Nanobody designs against an Arm DNA-binding domain-containing protein from Steroidobacter sp.

Target sequence: MPLTNIQVEKAKPRDKHWKLFDEKGLYLLVSKDGHKWWRLKYRFGGRSDGKPGKAEKVLALGVFPEVSLKRAREKRDEARRLLADHIDPST

Starting nanobody: QVQLVETGGGLVQPGGSLRLSCTASGFTISPHAMTWYRQAPGKQRELVAVIASKDGKKNYTDSVRGRFTISRDNTKNMVYLQMNSLKPEDTAVYYCNVLLTDSWGQGTQVTVSS

Predicted starting complex, target first:
């Protein structure tokens, strides 16, 4: 279920950091201190533990409110275009 | 001071071509993936093209695939967008940017009009 600007603005700190999910791997990480970080969860490359499958990775996309929900979604789409070409956006 | 300056826009008839240039100053583009965006009047800004830093792989939004070509010249610190077979719906202000950053310049206007 996609996020709204109101949900992002009203997200409050909890006892532990917590995540508020948008779509296609984008989420807002809300820290205990109330910082709000945009992150993209994606899969790429091999696992460091030797298990089969791709590694799960996280890309930092910036901090709300300096990076708006709209801009975070644009950055997600930038990263996903590189992923479609088998390029790790973190490098 | 970091700057990206777009040039090469103009008025062109449908079916025509333009080559946009993006000049970077204050940093080198070579380690960075570079993007072109566009924003038409009354519409949201959209990603048009991406070029990777290391292997030069290119990606395009569907509406421009086969018509536009992104390229880079790391020695001149420049990024280009060759636009062929232009359509009225390509009318927009075009911006280059470093992937995942927010250093937007003023852009360059492309107008495709009969």
């Amino acid at each position: 279920m996609p996020l709204t600007n109101i949900q992002v603005e009203k997200a409050k700190p909890r006892d532990k950091h917590w995540k508020l999910f948008d779509e296609k791997g984008l989420y807002l990480l809300v820290s205990k201190d109330g910082h709000k970080w945009w992150r993209l969860k994606y899969r790429f490359g091999g696992r460091s533990d030797g298990k089969p499958g791709k590694a799960e990775k996280v890309l930092a996309l910036g901090v709300f409110p300096e990076v708006s929900l709209k801009r975070a979604r644009e950055k997600r789409d930038e990263a996903r275009r590189l992923l479609a070409d088998h390029i790790d956006p973190s490098t | 001071q970091v700057q990206l300056v777009e040039t090469g826009g103009g008025l062109v008839q449908p079916g025509g071509s333009l080559r946009l240039s993006c000049t970077a100053s204050g940093f080198t583009i070579s380690p960075h993936a570079m993007t072109w965006y566009r924003q038409a009047p009354g519409k949201q800004r959209e990603l048009v093209a991406v070029i990777a830093s290391k292997d030069g792989k290119k990606n395009y939004t569907d509406s421009v695939r086969g018509r536009f070509t992104i390229s880079r010249d790391n020695t001149k610190n420049m990024v280009y967008l060759q636009m062929n077979s232009l359509k009225p719906e390509d009318t927009a202000v075009y911006y280059c940017n470093v992937l995942l950053t927010d250093s937007w310049g003023q852009g360059t206007q492309v107008t495709v009009s009969s």

The site centers on a target helix bearing Arg71, Lys75, Glu78, Arg81, Leu82 and Asp85, flanked by a strand and the loop from His86 to Thr91. At the start, the nanobody's framework and CDR3 lie along the helix, with CDR2 near its end. Numbering is sequential along each chain and follows no antibody scheme. All structures and effects described here come from computation, with no experimental measurement. Each design is compared with the parent sequence, meaning the best one so far.

The first design combines Val50Pro in CDR2 with Leu100Gly in CDR3. Val50 rests against target Arg81, while Leu100 packs on target Lys75 and hydrogen-bonds through its backbone to Lys75 and Glu78. The calculation strongly disfavors the pair, and the parent stays. No reliable binding pose emerges. Proline could distort the strand and glycine could loosen CDR3, but the two effects cannot be separated.

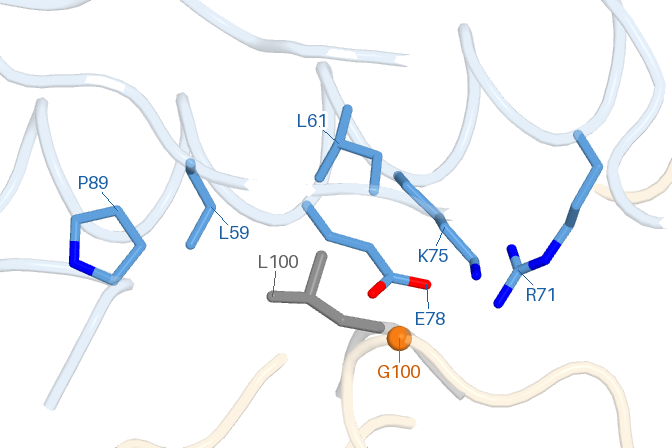
Leu100Gly laid onto the parent's pose near target Lys75 and Glu78, with the old side chain gray, the new one orange and target residues blue. These views use one predicted model apiece and draw its polar contacts as dashes; the discussion ignores those that don't recur across predictions.

Ala52Leu enlarges a CDR2 residue that only grazes target Leu82 and Ile87. It is predicted to boost binding and enters the parent sequence. The leucine still makes only light contact, now including Asp85. Elsewhere, the nanobody's Trp104 gains packing on target Arg71, and Leu100 replaces Tyr37 and Leu47 in packing on target Glu78. The gain may come from this resettling more than from the leucine's own contacts.

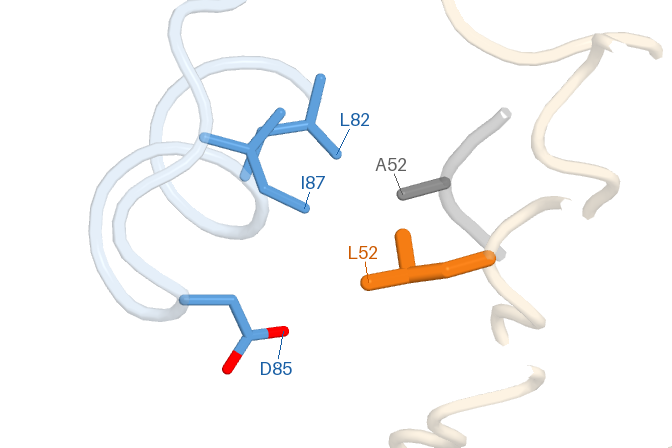
Ala52Leu beside target Leu82, Asp85 and Ile87.

Next come Ala33His in CDR1 and Leu52Ser. Ala33 has no consistent target contact, and Leu52 brushes target Leu82, Asp85 and Ile87. The calculation favors this design, so both edits are kept. The pose shifts, and His33 hydrogen-bonds to the backbone of target Asp88 and Ser90 while packing on Pro89 and Thr91. Ser52 just reaches Ile87, and the nanobody's Arg45 is no longer close to the like charge of target Arg71. A polar ring plausibly suits the loop's exposed backbone, though the smaller residue at 52 may also help.

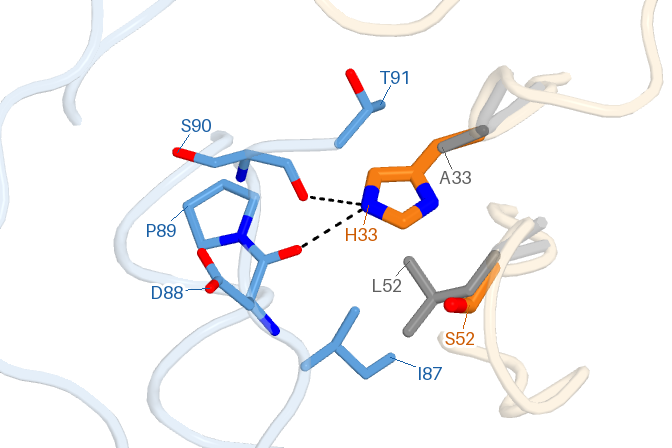
Ala33His and Leu52Ser by target Ile87 through Thr91, with the old nanobody laid onto the new pose.

Pro31Ser and His33Asn both alter CDR1, where Pro31 skims target Thr91 and His33 holds the target loop. Predicted binding is essentially unchanged, and the parent remains. Ser31 is just as peripheral. Asn33 lacks the ring's packing but hydrogen-bonds to the backbone of Pro89 and Ser90, and the nanobody's Lys54 gains a salt bridge to target Asp88. Another hydrogen-bonding side chain can apparently serve at 33, at least in this pairing.

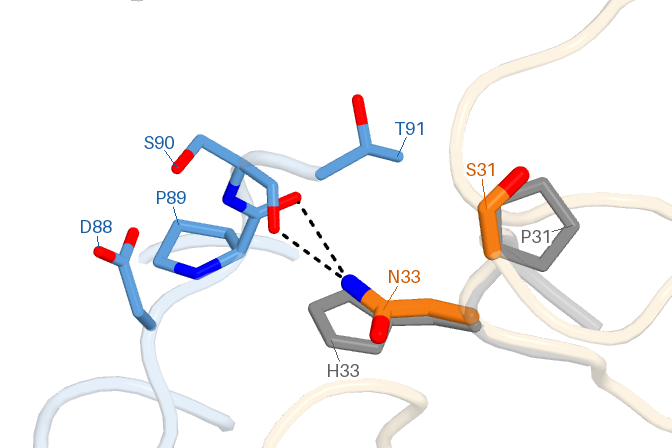
His33Asn and Pro31Ser near target Asp88, Pro89, Ser90 and Thr91.

Asn59Lys in CDR2 is paired with Leu99Ile in CDR3. Asn59 hydrogen-bonds to target Arg81 and Asp85 and packs on Arg81 and Leu82, while Leu99 lies against target Leu82 and Pro89. A large drop in binding is predicted, and neither edit is kept. The complex has no dependable pose. Lysine may be repelled by Arg81, or isoleucine's branch near the backbone may fit poorly.

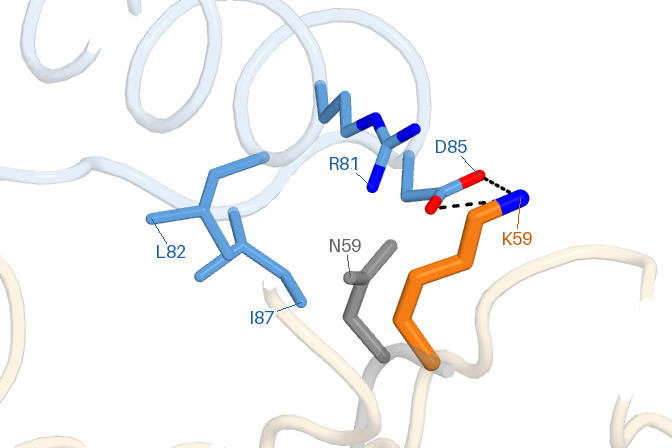
Asn59Lys near target Arg81, Leu82, Asp85 and Ile87.

Lys58Trp replaces a CDR2 residue in faint contact with target Ile87. This edit is heavily disfavored by the calculation and is dropped. The tryptophan packs on Leu82, Asp85 and Ile87 and hydrogen-bonds to Asp85. However, the nanobody's His33 loses its bond to target Ser90, and Leu47 leaves target Arg81. The bulky ring seems to make its contacts at the expense of the wider fit.

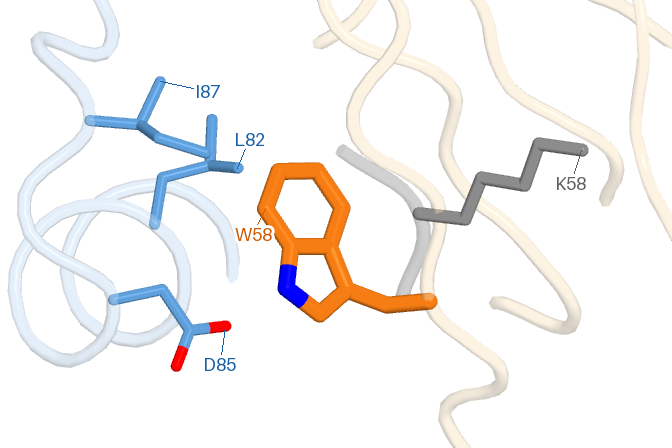
Lys58Trp beside target Leu82, Asp85 and Ile87, with the old nanobody laid onto the new pose.

Another design joins Pro31Ser, His33Leu and Lys54Gly. Pro31 and CDR2's Lys54 lightly touch target Thr91, and His33 bonds to the target loop's backbone. Together the edits are predicted to diminish binding sharply, leaving the parent in place. No credible pose is found. Pro31Ser was tolerated alongside Asn33, so the likelier causes are leucine's inability to form side-chain hydrogen bonds, the glycine at 54, or both.

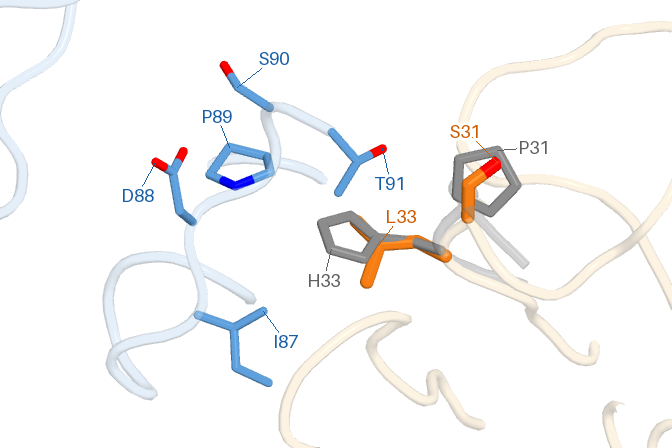
His33Leu and Pro31Ser near target Ile87 through Thr91.

Ser52Leu and Lys54Arg change two CDR2 residues that graze target Ile87 and Thr91, respectively. The calculation disfavors them by a wide margin, and they are set aside. Leu52 packs on Ile87, and Arg54 finds no stable partner. The nanobody's Lys57 loses its hold on target His86 and Ile87, and His33 comes off target Pro89. Leucine helped at 52 when position 33 was alanine, so it may crowd the newer pose, although the arginine could equally be responsible.

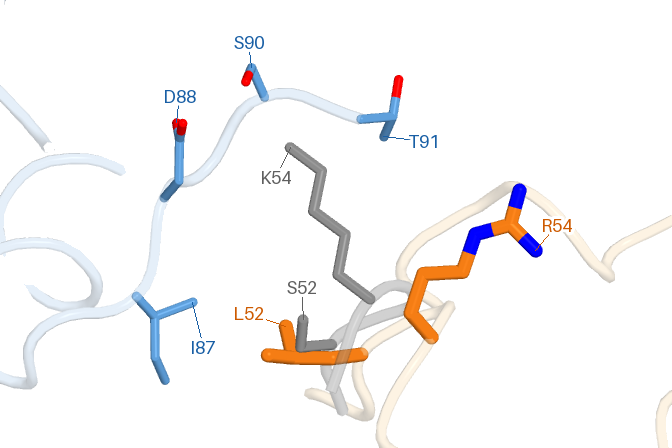
Lys54Arg and Ser52Leu near target Ile87, Asp88, Ser90 and Thr91.

Asp102Tyr replaces the CDR3 residue that forms salt bridges with target Arg71 and Lys75. It is predicted to diminish binding greatly and is not retained. The design gives no trustworthy pose. A large neutral ring cannot balance two positive charges as aspartate does, which probably removes an anchor at this end of the helix.

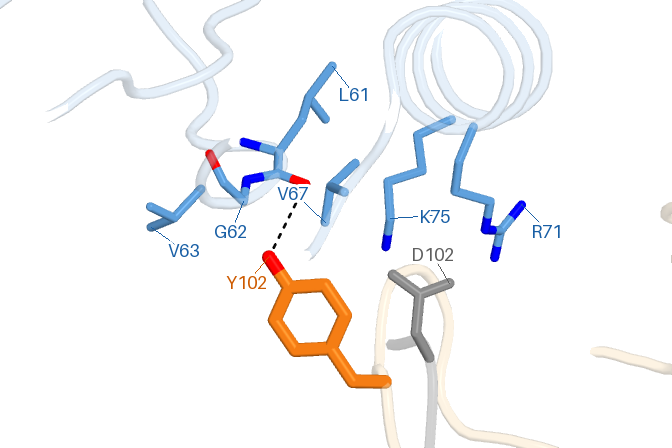
Asp102Tyr near target Leu61, Val67, Arg71 and Lys75.

Ser53Asp adds a negative charge to CDR2, where the serine hardly reaches target Thr91. The result is strongly disfavored by the calculation, so serine stays. Aspartate makes the same marginal contact, and Leu100 gains packing on target Glu78. These contacts do not account for the loss.

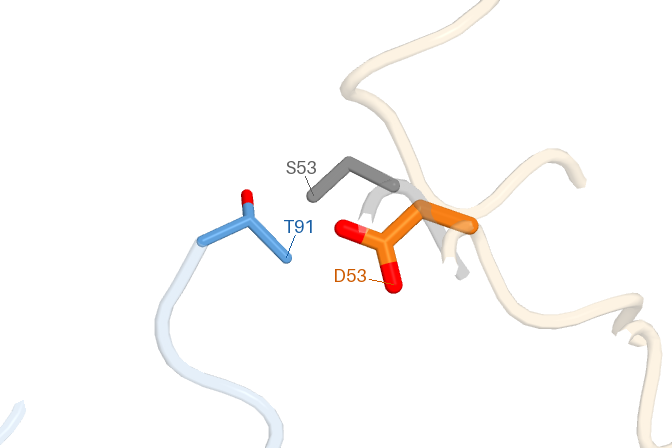
Ser53Asp next to target Thr91.

Lys57Tyr changes a CDR2 residue that hydrogen-bonds to the backbone of target His86 and packs on Ile87. Predicted binding falls steeply, and the edit is discarded. The tyrosine keeps Ile87 but bonds to and packs on Asp85 instead of engaging His86. As with Trp58, His33 loses target Ser90 and Leu47 loses target Arg81. An aromatic ring here may pull the nanobody out of register with the loop.

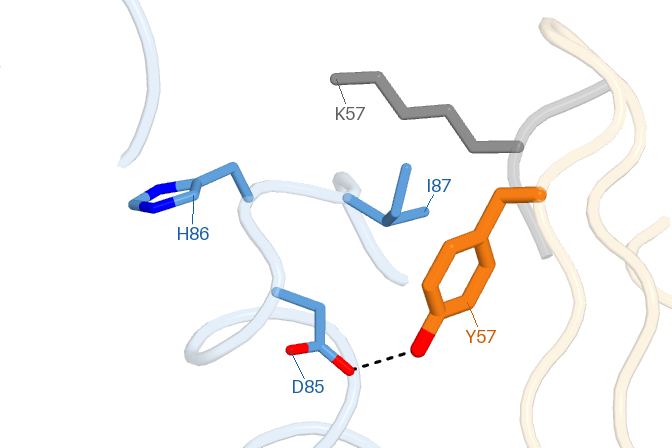
Lys57Tyr beside target Asp85, His86 and Ile87.

Leu99Phe enlarges the CDR3 side chain lying against target Leu82 and Pro89. The calculation favors it, and it joins the parent sequence. Phenylalanine keeps both contacts and adds Glu78 and Ala79. The ring likely fills the largely nonpolar space between the target's helix and loop more completely than leucine.

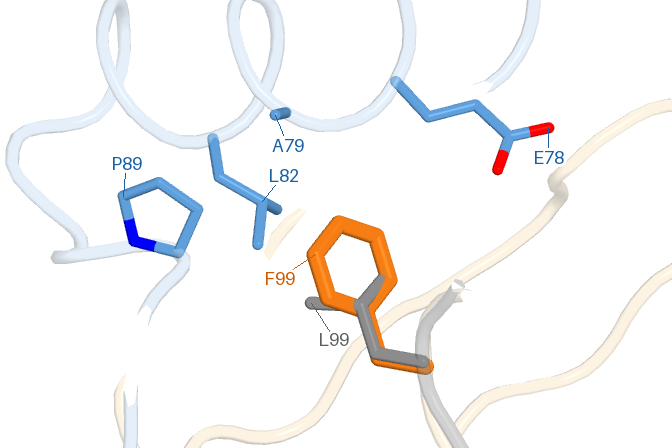
Leu99Phe among target Glu78, Ala79, Leu82 and Pro89.

Asp102Val puts a small nonpolar residue in place of the partner of target Arg71 and Lys75. This is predicted to diminish binding, and the parent stands. Both salt bridges disappear, and valine only brushes Glu66, Val67 and Lys75. Since a compact residue also falls short, tyrosine's bulk was probably not its only problem.

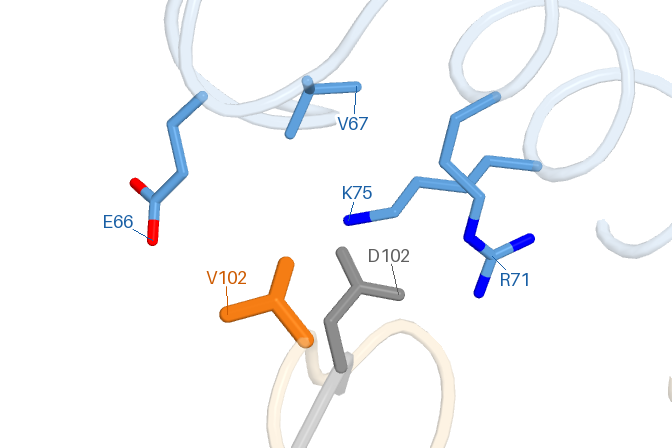
Asp102Val near target Glu66, Val67, Arg71 and Lys75.

Asn59Phe and Leu100Tyr introduce two rings. Asn59 hydrogen-bonds to target Arg81 and Asp85, while Leu100 packs on target Leu59 and Lys75 and bonds to Lys75 through its backbone. The pair is disfavored by the calculation and is not carried forward. Phe59 gives up the hydrogen bonds and packs on Arg81, Leu82 and Asp85. Tyr100 keeps the leucine's contacts and adds Leu61, Ala79 and Pro89, while the nanobody's Leu47 leaves Arg81. Broader packing is evidently not enough, and this design alone cannot show which edit costs more.

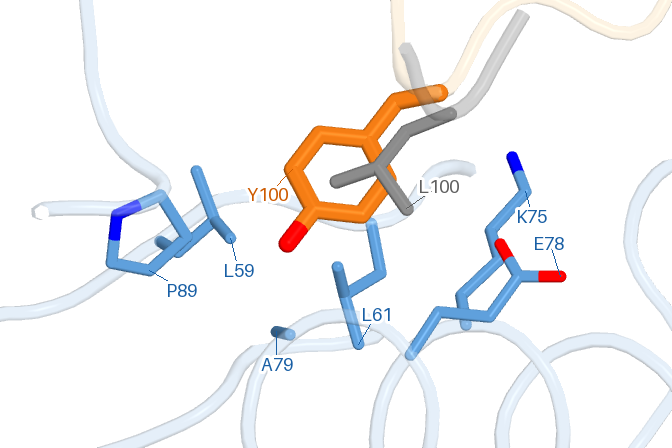
Leu100Tyr among target Leu59, Leu61, Lys75, Ala79 and Pro89.

Asp102Thr places a small polar residue where aspartate pairs with target Arg71 and Lys75. Weaker binding is predicted, so aspartate remains. Like valine, threonine makes only glancing contact with Glu66, Val67 and Lys75. A hydroxyl group appears to be no substitute for the negative charge.

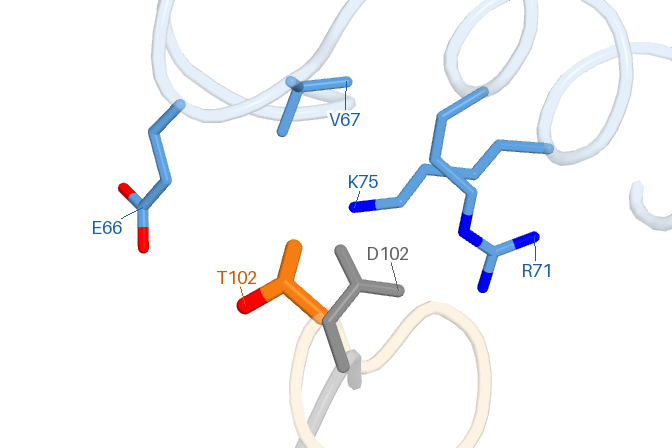
Asp102Thr near target Glu66, Val67, Arg71 and Lys75.

Phe99Gly and Asp102Asn alter CDR3 together. Phe99 packs on target Glu78, Ala79, Leu82 and Pro89, and Asp102 bridges target Arg71 and Lys75. The calculation strongly disfavors the combination, and the parent is unchanged. No convincing pose remains, presumably because the ring and the charge are both gone. Asparagine's own effect cannot be read from this design.

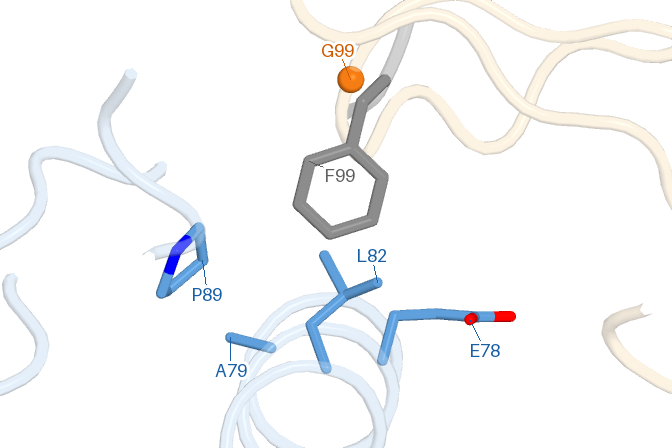
Phe99Gly near target Glu78, Ala79, Leu82 and Pro89.

His32Thr, Asn59Phe and Thr101Arg span all three CDRs. His32 grazes target Thr91, Asn59 hydrogen-bonds to target Arg81 and Asp85, and Thr101 skims target Arg71. The design is predicted to boost binding and becomes the parent sequence. Thr32 and Arg101 stay marginal, while Phe59 packs on Arg81, Leu82 and Asp85. The nanobody's Lys54 gains a salt bridge to target Asp88 despite nearing target Lys57, and Leu47 again leaves Arg81. Those changes also accompanied Asn59Phe with Leu100Tyr, which suggests that tyrosine was the liability there. The phenyl ring may suit this stretch of helix, but no single edit can be credited.

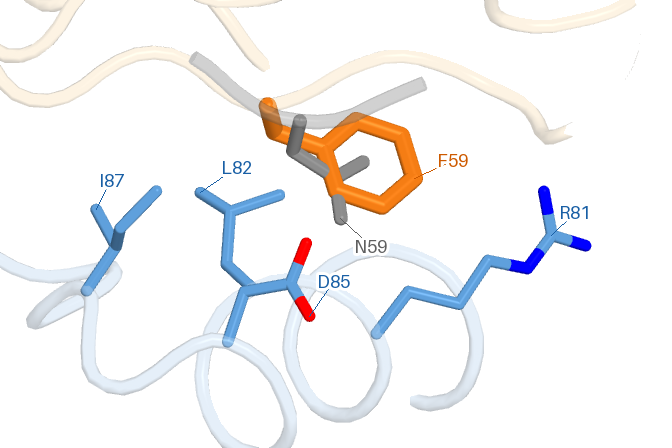
Asn59Phe beside target Arg81, Leu82, Asp85 and Ile87.

Arg101Trp exchanges a CDR3 residue at the fringe of target Arg71. The calculation shows no clear preference, and arginine is retained. Tryptophan makes equally little contact, suggesting that this side chain lies mostly outside the interface.

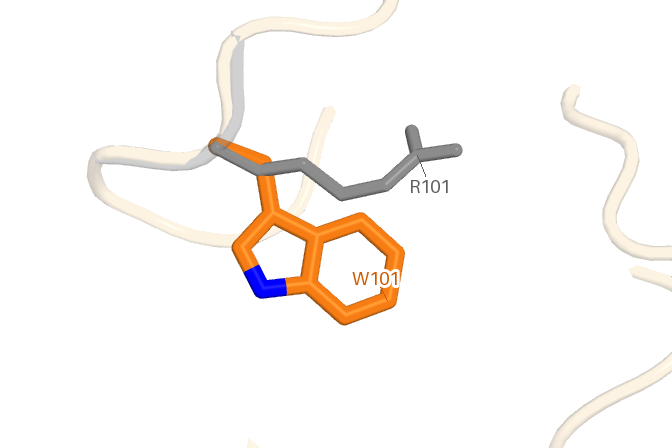
Arg101Trp, with no target residue close enough to be drawn.

The best design overall carries His32Thr, Ala33His, Ala52Ser, Asn59Phe, Leu99Phe and Thr101Arg. It is strongly favored over the starting nanobody by the calculation, and its interface is predicted with confidence.

Final nanobody: QVQLVETGGGLVQPGGSLRLSCTASGFTISPTHMTWYRQAPGKQRELVAVISSKDGKKFYTDSVRGRFTISRDNTKNMVYLQMNSLKPEDTAVYYCNVFLRDSWGQGTQVTVSS

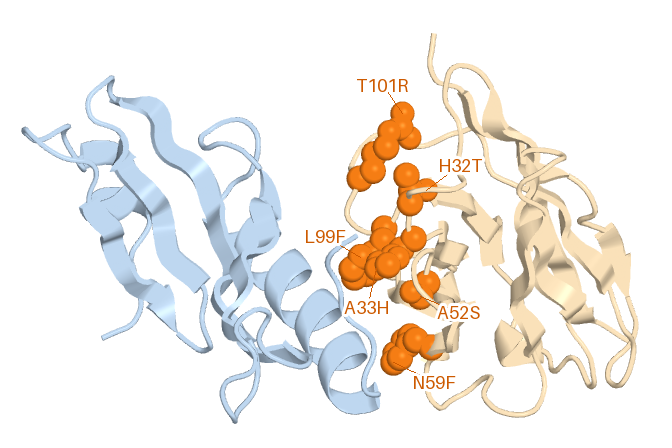
The whole final complex, with the target pale blue, the nanobody pale orange and side chains that differ from the start as orange spheres.

For this target, the predictions favor a binder that holds both the helix and the loop after it. Nanobody position 102 calls for a negative charge facing target Arg71 and Lys75, and position 99 does best with phenylalanine between target Ala79, Leu82 and Pro89. Position 33 suits a hydrogen-bonding side chain, histidine or possibly asparagine, against the loop backbone. The nanobody's Lys57 holds target His86 and Ile87, Leu100 holds target Lys75, and Phe59 is accommodated over target Arg81, Leu82 and Asp85. In support, Tyr37 and Leu47 meet target Glu78 and Val50 packs on target Leu82, while Lys54 and Arg65 form salt bridges with target Asp88 and Asp85, respectively.

The predictions argue against a neutral residue at nanobody position 102, aromatic rings at 57 or 58, and aspartate at 53. Leucine at 33, lysine at 59, glycine or tyrosine at 100, and leucine at 52 alongside His33 also warrant caution, although each was disfavored only in combination with other edits. Position 101 appears permissive. Added bulk is favored where it extends existing packing, as at 99, and disfavored in CDR2 designs that weaken the hold on the target loop.